# Mutating a nanobody against a PqqD family protein

The target is a PqqD family protein from the Bacteroidota/Chlorobiota group.

Target sequence: MMMRQFEVPGYAAVSDTGFVFLGNTGETFNMNELAKEIYEQFKLHKNTDDIFNYVLENYEVDRQTFERDFDDFINRLLSFGLVKEL

Starting nanobody, numbered sequentially: QVQLVESGGGLVQPGGSLRLSCAASGFIFLLGSMAWFRQAPGKEREGVSWLGSDYRTTTYVDSVKDRFTISRHNANNTVYLQMNMLKPEDTAIYYCAARDRGRKDDPSGPPTYWGQGTQVTVSS

Computed backbone of the complex, before any changes:
């Protein structure tokens, strides 16, 4: 599996409650707790293997289910400009 | 600004059908679960249908089993409730709800997010 990395743009402001504001467009988003946790890990340049290990260890989910939801999540983040792929 | 928005309610004859939609525009989920609840006049809010965190397992309250179908379209973050063979007792305000998946080490569980509701009236 190819290791993927993402970064959060500098104009994205993230609150402790999962509220996100894009300073460049004025767009706002609200993330659930896990989405916020993973988004913050992108700010620390964690790779997808580290993220998968974290989620599978701490949440009750099988790998196949998480892989699908994570792929959809990443595609949405990319399309909204909330992350850039490195 | 960001909220769950229900639509598709209305007045329908007994035996008719409606399809409710719940749009979570601006809400970005990872491993969240979705559900429909309803509240009839003078009654407590009750769960109607649940979509499990695997996005395949569906559960229904007995009174709607085989008549209602919950589904999700991840690309637009929308959940649907197809309601067939509607009865007067299905009359209620229907609410979309979203709930985070809790961590294994947190027994209190996460909060539930609610929409404003959409009225469904089944009347002859």
């Amino acid at each position: 599996m190819m290791m993927r990395q993402f970064e959060v743009p500098g104009y994205a402001a993230v609150s402790d409650t999962g509220f996100v504001f894009l300073g460049n467009t004025g767009e706002t988003f609200n993330m659930n707790e896990l989405a916020k946790e993973i988004y913050e890990q992108f700010k620390l340049h964690k790779n997808t293997d580290d993220i998968f290990n974290y989620v599978l260890e701490n949440y009750e989910v099988d790998r196949q289910t998480f892989e699908r939801d994570f792929d959809d999540f990443i595609n949405r983040l990319l399309s909204f400009g909330l992350v850039k792929e490195l | 600004q960001v909220q769950l928005v229900e639509s598709g309610g209305g007045l329908v004859q007994p035996g008719g059908s409606l399809r409710l939609s719940c749009a979570a525009s601006g809400f970005i989920f990872l491993l969240g679960s979705m559900a429909w609840f309803r509240q009839a006049p003078g009654k407590e809010r009750e769960g109607v249908s649940w979509l499990g965190s695997d996005y395949r397992t569906t559960t229904y309250v007995d009174s709607v089993k085989d008549r209602f179908t919950i589904s999700r379209h991840n690309a637009n973050n929308t959940v649907y409730l197809q309601m067939n063979m509607l009865k007067p007792e299905d009359t209620a305000i229907y609410y979309c709800a979203a709930r985070d998946r809790g961590r294994k080490d947190d027994p209190s569980g996460p909060p539930t997010y609610w929409g404003q509701g959409t009225q469904v009236t089944v009347s002859s």

All structures and outcomes here are computed predictions, untested by experiment.

## 1. D100E

The predicted effect of D100E, in the binder's CDR3, is neutral. Aspartate hydrogen-bonds to target N32 and the backbone of target E33. The longer glutamate keeps the charge and still rests against N32 but loses both bonds, at no apparent cost in this setting. The starting sequence remains the working design.

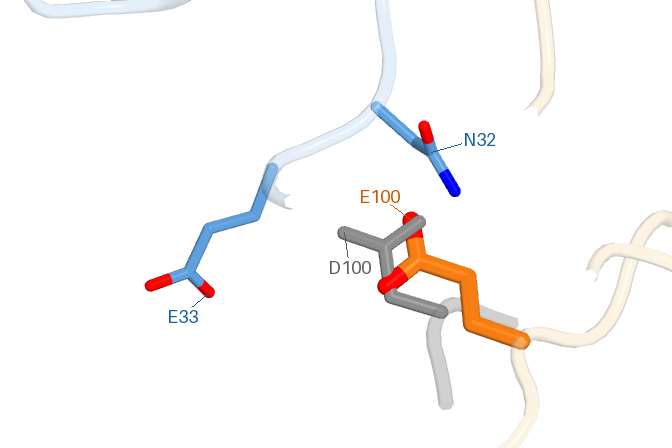
D100E beside target N32 and E33, with the old side chain gray, the new one orange and target residues blue. Only one of the repeated predictions is pictured each time, with dashes for its possible hydrogen bonds; some don't hold up in repeat predictions, and the text doesn't count them.

## 2. L30W

L30W, in CDR1, has a negative predicted effect. Leucine nestles among the target's helical residues L34, A35, I38, F66, D69 and F73, and its backbone bonds to target N32. The tryptophan variant cannot be placed reliably, perhaps because the ring is too bulky for that space.

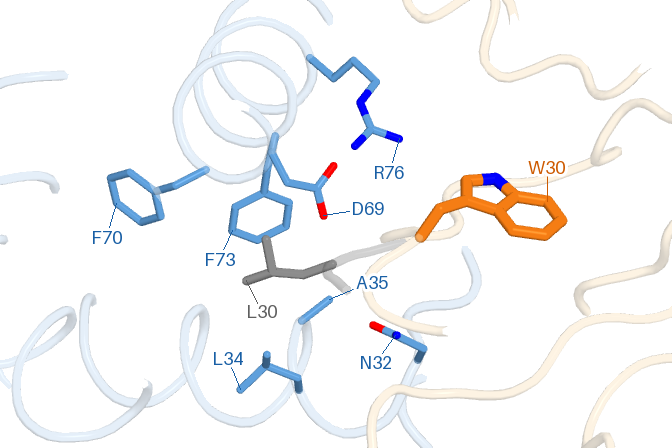
L30W overlaid on the earlier design's pose, near target L34, A35, D69 and F73.

## 3. R101D

R101D reverses a CDR3 charge, and the predicted effect is neutral. Arginine bonds to the backbone of target E60 and lies against V61, whereas aspartate only grazes target Y59. Binder R103 also loses hold of target N58. These losses leave the unchanged outcome unexplained, and R101 stays.

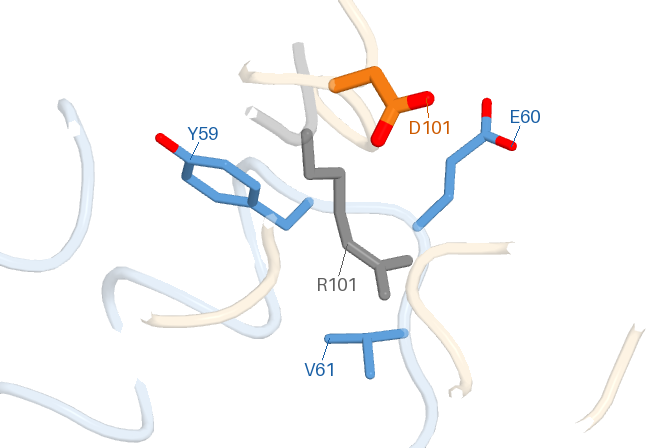
R101D beside target Y59, E60 and V61.

## 4. L30T

With L30T, the predicted effect is negative. No dependable binding geometry emerges. Threonine is shorter and branches close to the backbone, so it may give up leucine's nonpolar contacts without offering a useful replacement.

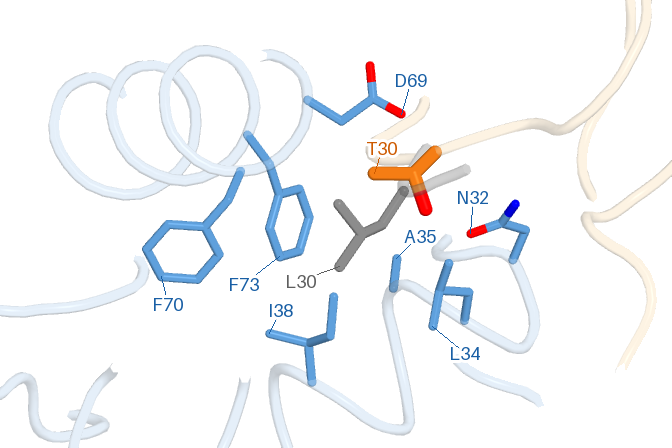
L30T with target N32, L34, A35, D69 and F73.

## 5. F29L

The CDR1 mutation F29L has a positive predicted effect. Both side chains lean against target N32, but the leucine variant adds a hydrogen bond from this residue's backbone to target R76. The smaller side chain may let the loop settle closer to that helix. F29L enters the working design.

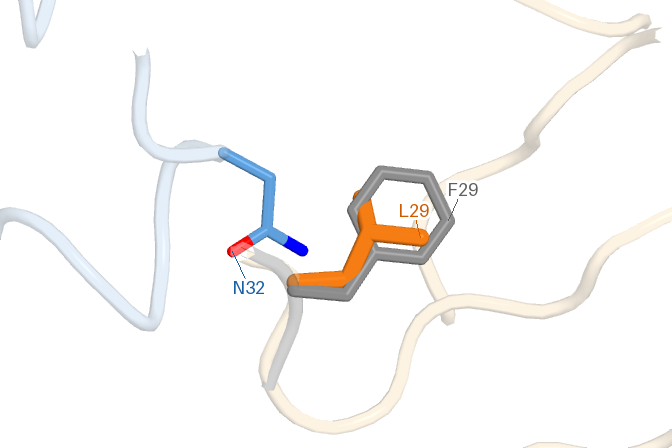
F29L next to target N32.

## 6. R101K and G102R

R101K and G102R together give a positive predicted effect. K101 trades arginine's bond to the target's E60 backbone for a salt bridge with D69, while touching L34 and V61. Glycine 102 hardly reached the target, but R102 engages E60 through both a salt bridge and a backbone-to-backbone hydrogen bond. The backbone of binder D54 also gains a bond to target R68.

Positive charges plausibly suit this acidic surface, though neither mutation can be credited alone. Both are carried forward.

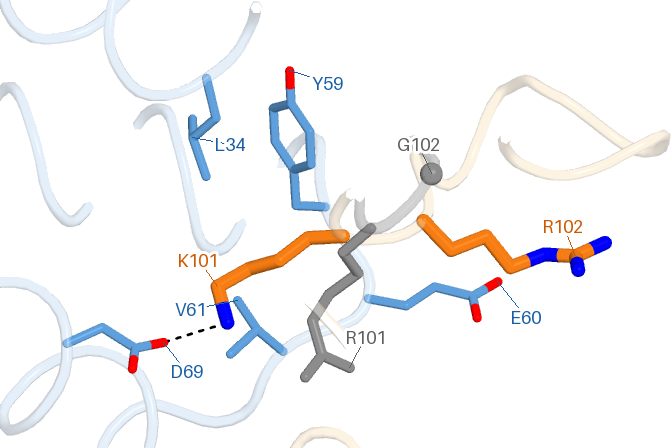
R101K and G102R with target L34, Y59, E60, V61 and D69.

## 7. L30T

On the updated working design, the predicted effect of L30T is strongly negative. Threonine touches only target D69, giving up leucine's contacts with L34, A35 and F73 and the backbone bond to N32. Binder G26, F27 and I28 also lose contacts with the target strand at F29 and N30. New contacts from binder Q1, V2 and G26 apparently fail to compensate.

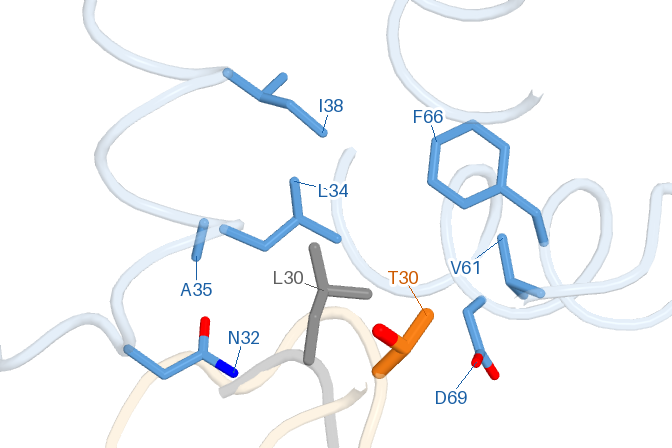
L30T among target N32, L34, A35 and D69.

## 8. L30S and R56K

Pairing L30S with R56K in CDR2 is predicted to be neutral. Serine, like threonine, touches only target D69, and CDR1 loses its backbone bonds to target N30. Here, though, binder F27 and I28 engage target R76, and binder L29 reaches target L34. K56 just brushes target Q64, whereas R56 sat near the like-charged target R68.

Either the loop's rearrangement or relief of that repulsion could offset the loss of leucine. Neither mutation is kept.

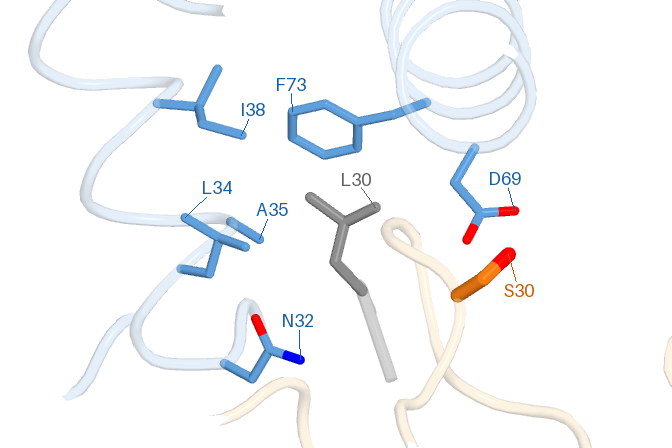
L30S with target N32, L34, A35, D69 and F73.

## 9. K104L

K104L, in CDR3, produces a large negative predicted effect. Lysine lies along target E57 through E60 and bonds to the backbones of L56 and N58. Leucine keeps the N58 bond but loses L56 and E57. The binder shifts, and its K101 loses the salt bridge to target D69. Lysine's amino group probably helps anchor the loop at this helix end, which a hydrocarbon side chain cannot do.

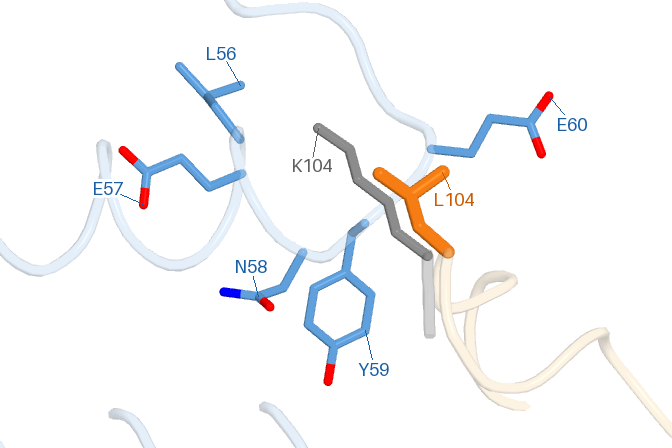
K104L along target L56 through E60.

## 10. R102N and R103L

For R102N with R103L, the prediction is strongly negative. In the working design, R102 forms a salt bridge with target E60, while R103 forms one with target E37 and hydrogen-bonds to Y59. Both replacements are uncharged, and the variant finds no reliable position on the target. Lost charge pairing is a likely cause, but the two contributions cannot be separated.

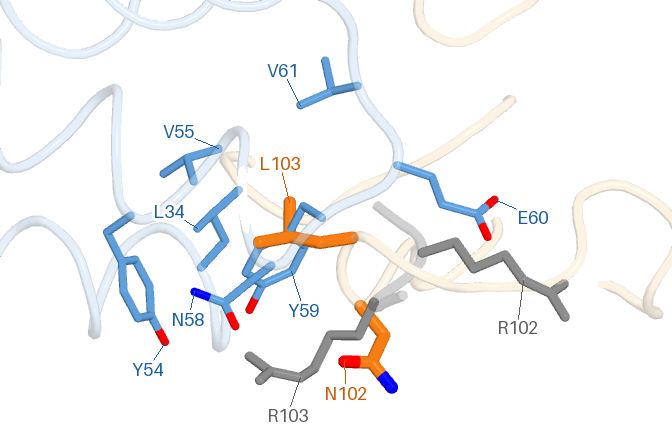
R102N and R103L overlaid on the earlier design's pose, near target Y54, N58, Y59 and E60.

## 11. F27V and R102Y

Combining F27V in CDR1 with R102Y has a strongly negative predicted effect. Phenylalanine rested against target N30, which valine only skims. Tyrosine loses arginine's salt bridge and backbone bond to target E60, and neighboring binder K101 loses its bridge to target D69. Binder L30 and L31 gain nonpolar contacts, evidently too little in return. The weakened CDR3 charge pairing may be responsible, although F27V could also contribute.

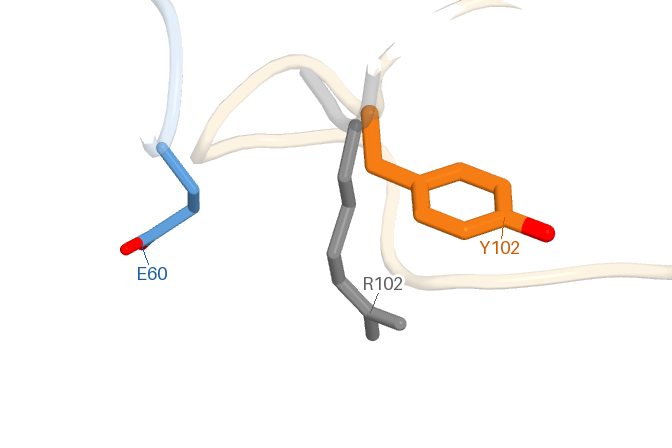
R102Y beside target E60.

## 12. L30N

The predicted effect of L30N is positive. The binder's asparagine leaves leucine's nonpolar contacts behind and hydrogen-bonds to target D69, D72 and R76 along one helix face. Binder L29 takes over the contacts with target L34 and A35, and the backbone of binder I28 bonds to target R76. CDR1 gives up its backbone bonds to target N30.

An amide can both donate and accept hydrogen bonds, which suits this mix of charges. Serine and threonine formed no such network, suggesting that reach and geometry matter beyond polarity. L30N joins the working design.

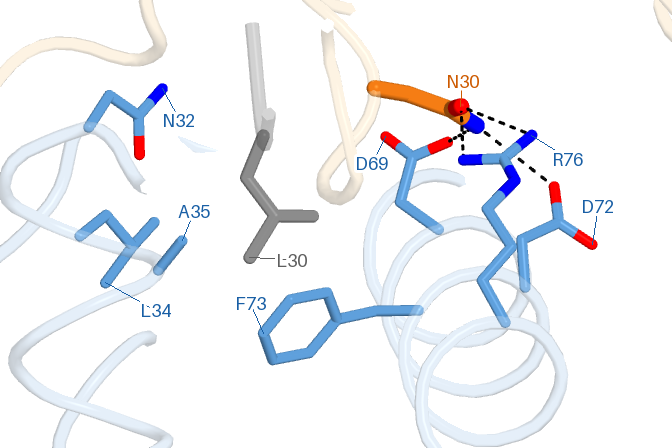
L30N with target L34, A35, D69, D72, F73 and R76.

## 13. R56Y and D100E

Together, R56Y and D100E have a negative predicted effect. In the current working design, R56 forms a salt bridge with target D62 and a hydrogen bond with T65, while tyrosine makes no lasting contact. E100 touches target N32 without aspartate's hydrogen bond. Either loss could matter, and a new bond from binder R103 to target Y54 does not make up the difference.

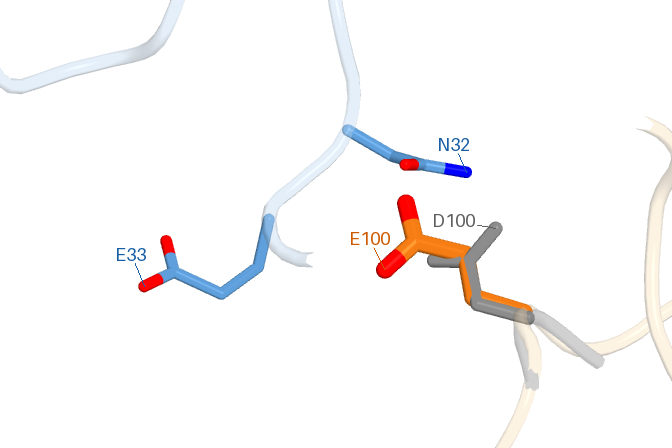
D100E near target N32 and E33.

## 14. K104L

Tried alongside L30N in the working design, K104L is again strongly negative in the prediction. Lysine still holds target L56 through E60, and this time the leucine variant yields no trustworthy arrangement at all. That supports an anchoring role for lysine.

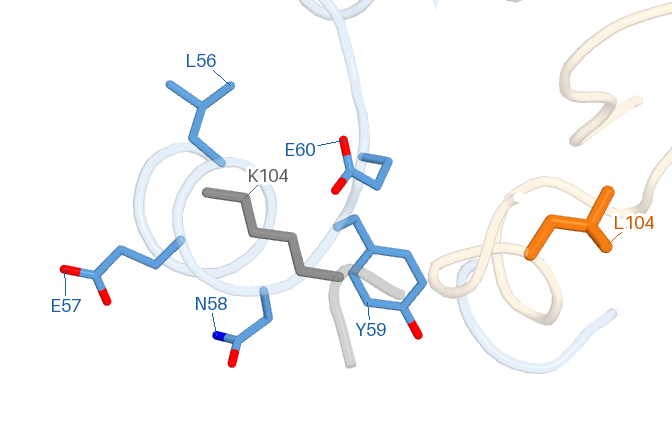
K104L overlaid on the earlier design's pose, beside target L56 through E60.

## 15. D100E

D100E alone now has a large negative predicted effect. Aspartate hydrogen-bonds to target N32, but with glutamate the complex cannot be modelled with confidence. The starting design tolerated this mutation, so the rearranged interface may have less room for a longer side chain. The contacts do not explain why the variant that also carried R56Y suffered less.

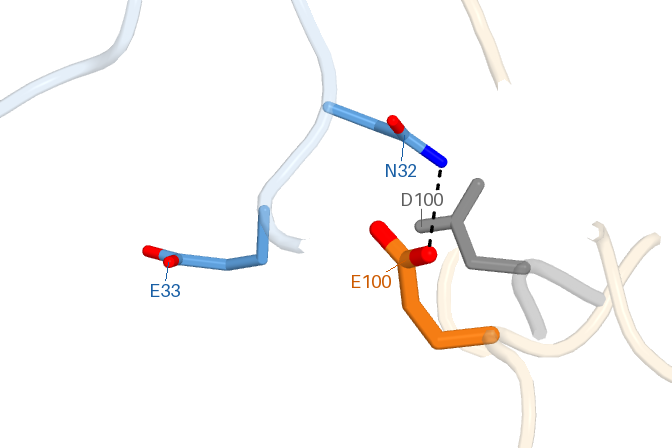
D100E with target N32 and E33.

## 16. I28S

The predicted effect of I28S, in CDR1, is strongly negative. Isoleucine sits between the target's strand residues F29 and M31 and its helical residues F73, R76 and L77. The serine variant has no well-defined placement, probably because a small polar side chain cannot fill this largely hydrophobic patch.

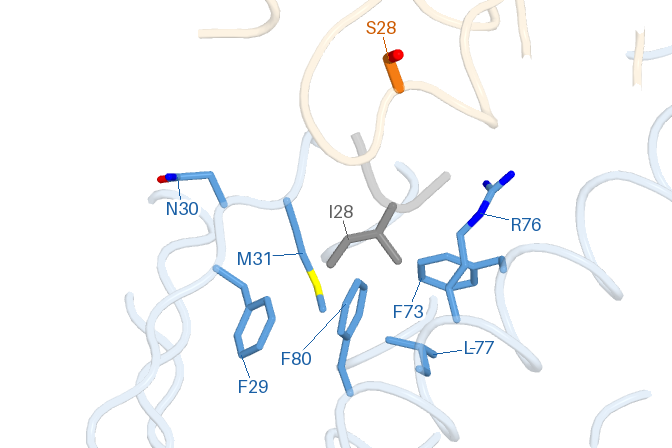
I28S overlaid on the earlier design's pose, among target F29, M31, F73, R76 and L77.

## What the predictions favor

The best design comes from variant 12 and carries F29L, L30N, R101K and G102R. Its interface is modelled confidently and is predicted to be far better than the starting one.

Final sequence: QVQLVESGGGLVQPGGSLRLSCAASGFILNLGSMAWFRQAPGKEREGVSWLGSDYRTTTYVDSVKDRFTISRHNANNTVYLQMNMLKPEDTAIYYCAARDKRRKDDPSGPPTYWGQGTQVTVSS

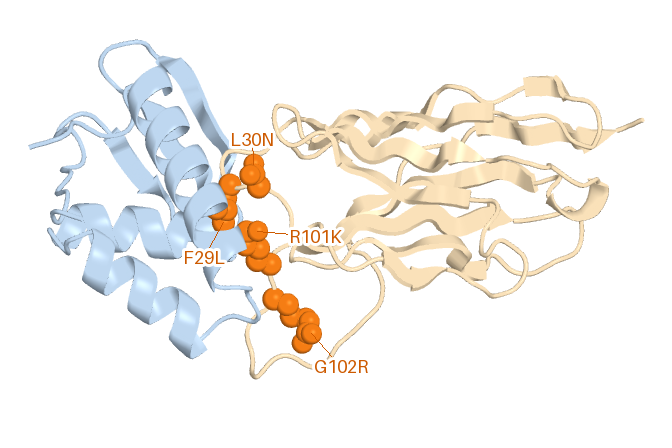
The final complex, with the target pale blue, the binder pale orange and the side chains that differ from the start as orange spheres.

In CDR1, the predictions favor hydrophobic binder residues at 28 and 29: isoleucine against target F29, M31, F73 and L77, and leucine against target L34, A35 and F73. At binder position 30, they favor asparagine, bonding to target D69, D72 and R76.

Elsewhere, they favor basic side chains on this acidic surface. Binder R56 pairs with target D62, K101 with D69, and R103 with E37. Binder R102 holds target E60, in the final model through its backbone alone, and K104 bonds to the backbones of target L56 and N58. The short, acidic binder D100 suits target N32.

The binder mutations to avoid are serine at 28, tryptophan or threonine at 30, leucine at 104 and, once the interface has rearranged, glutamate at 100. Uncharged replacements at 56, 102 and 103 also look unfavorable, though each was tried only alongside another mutation.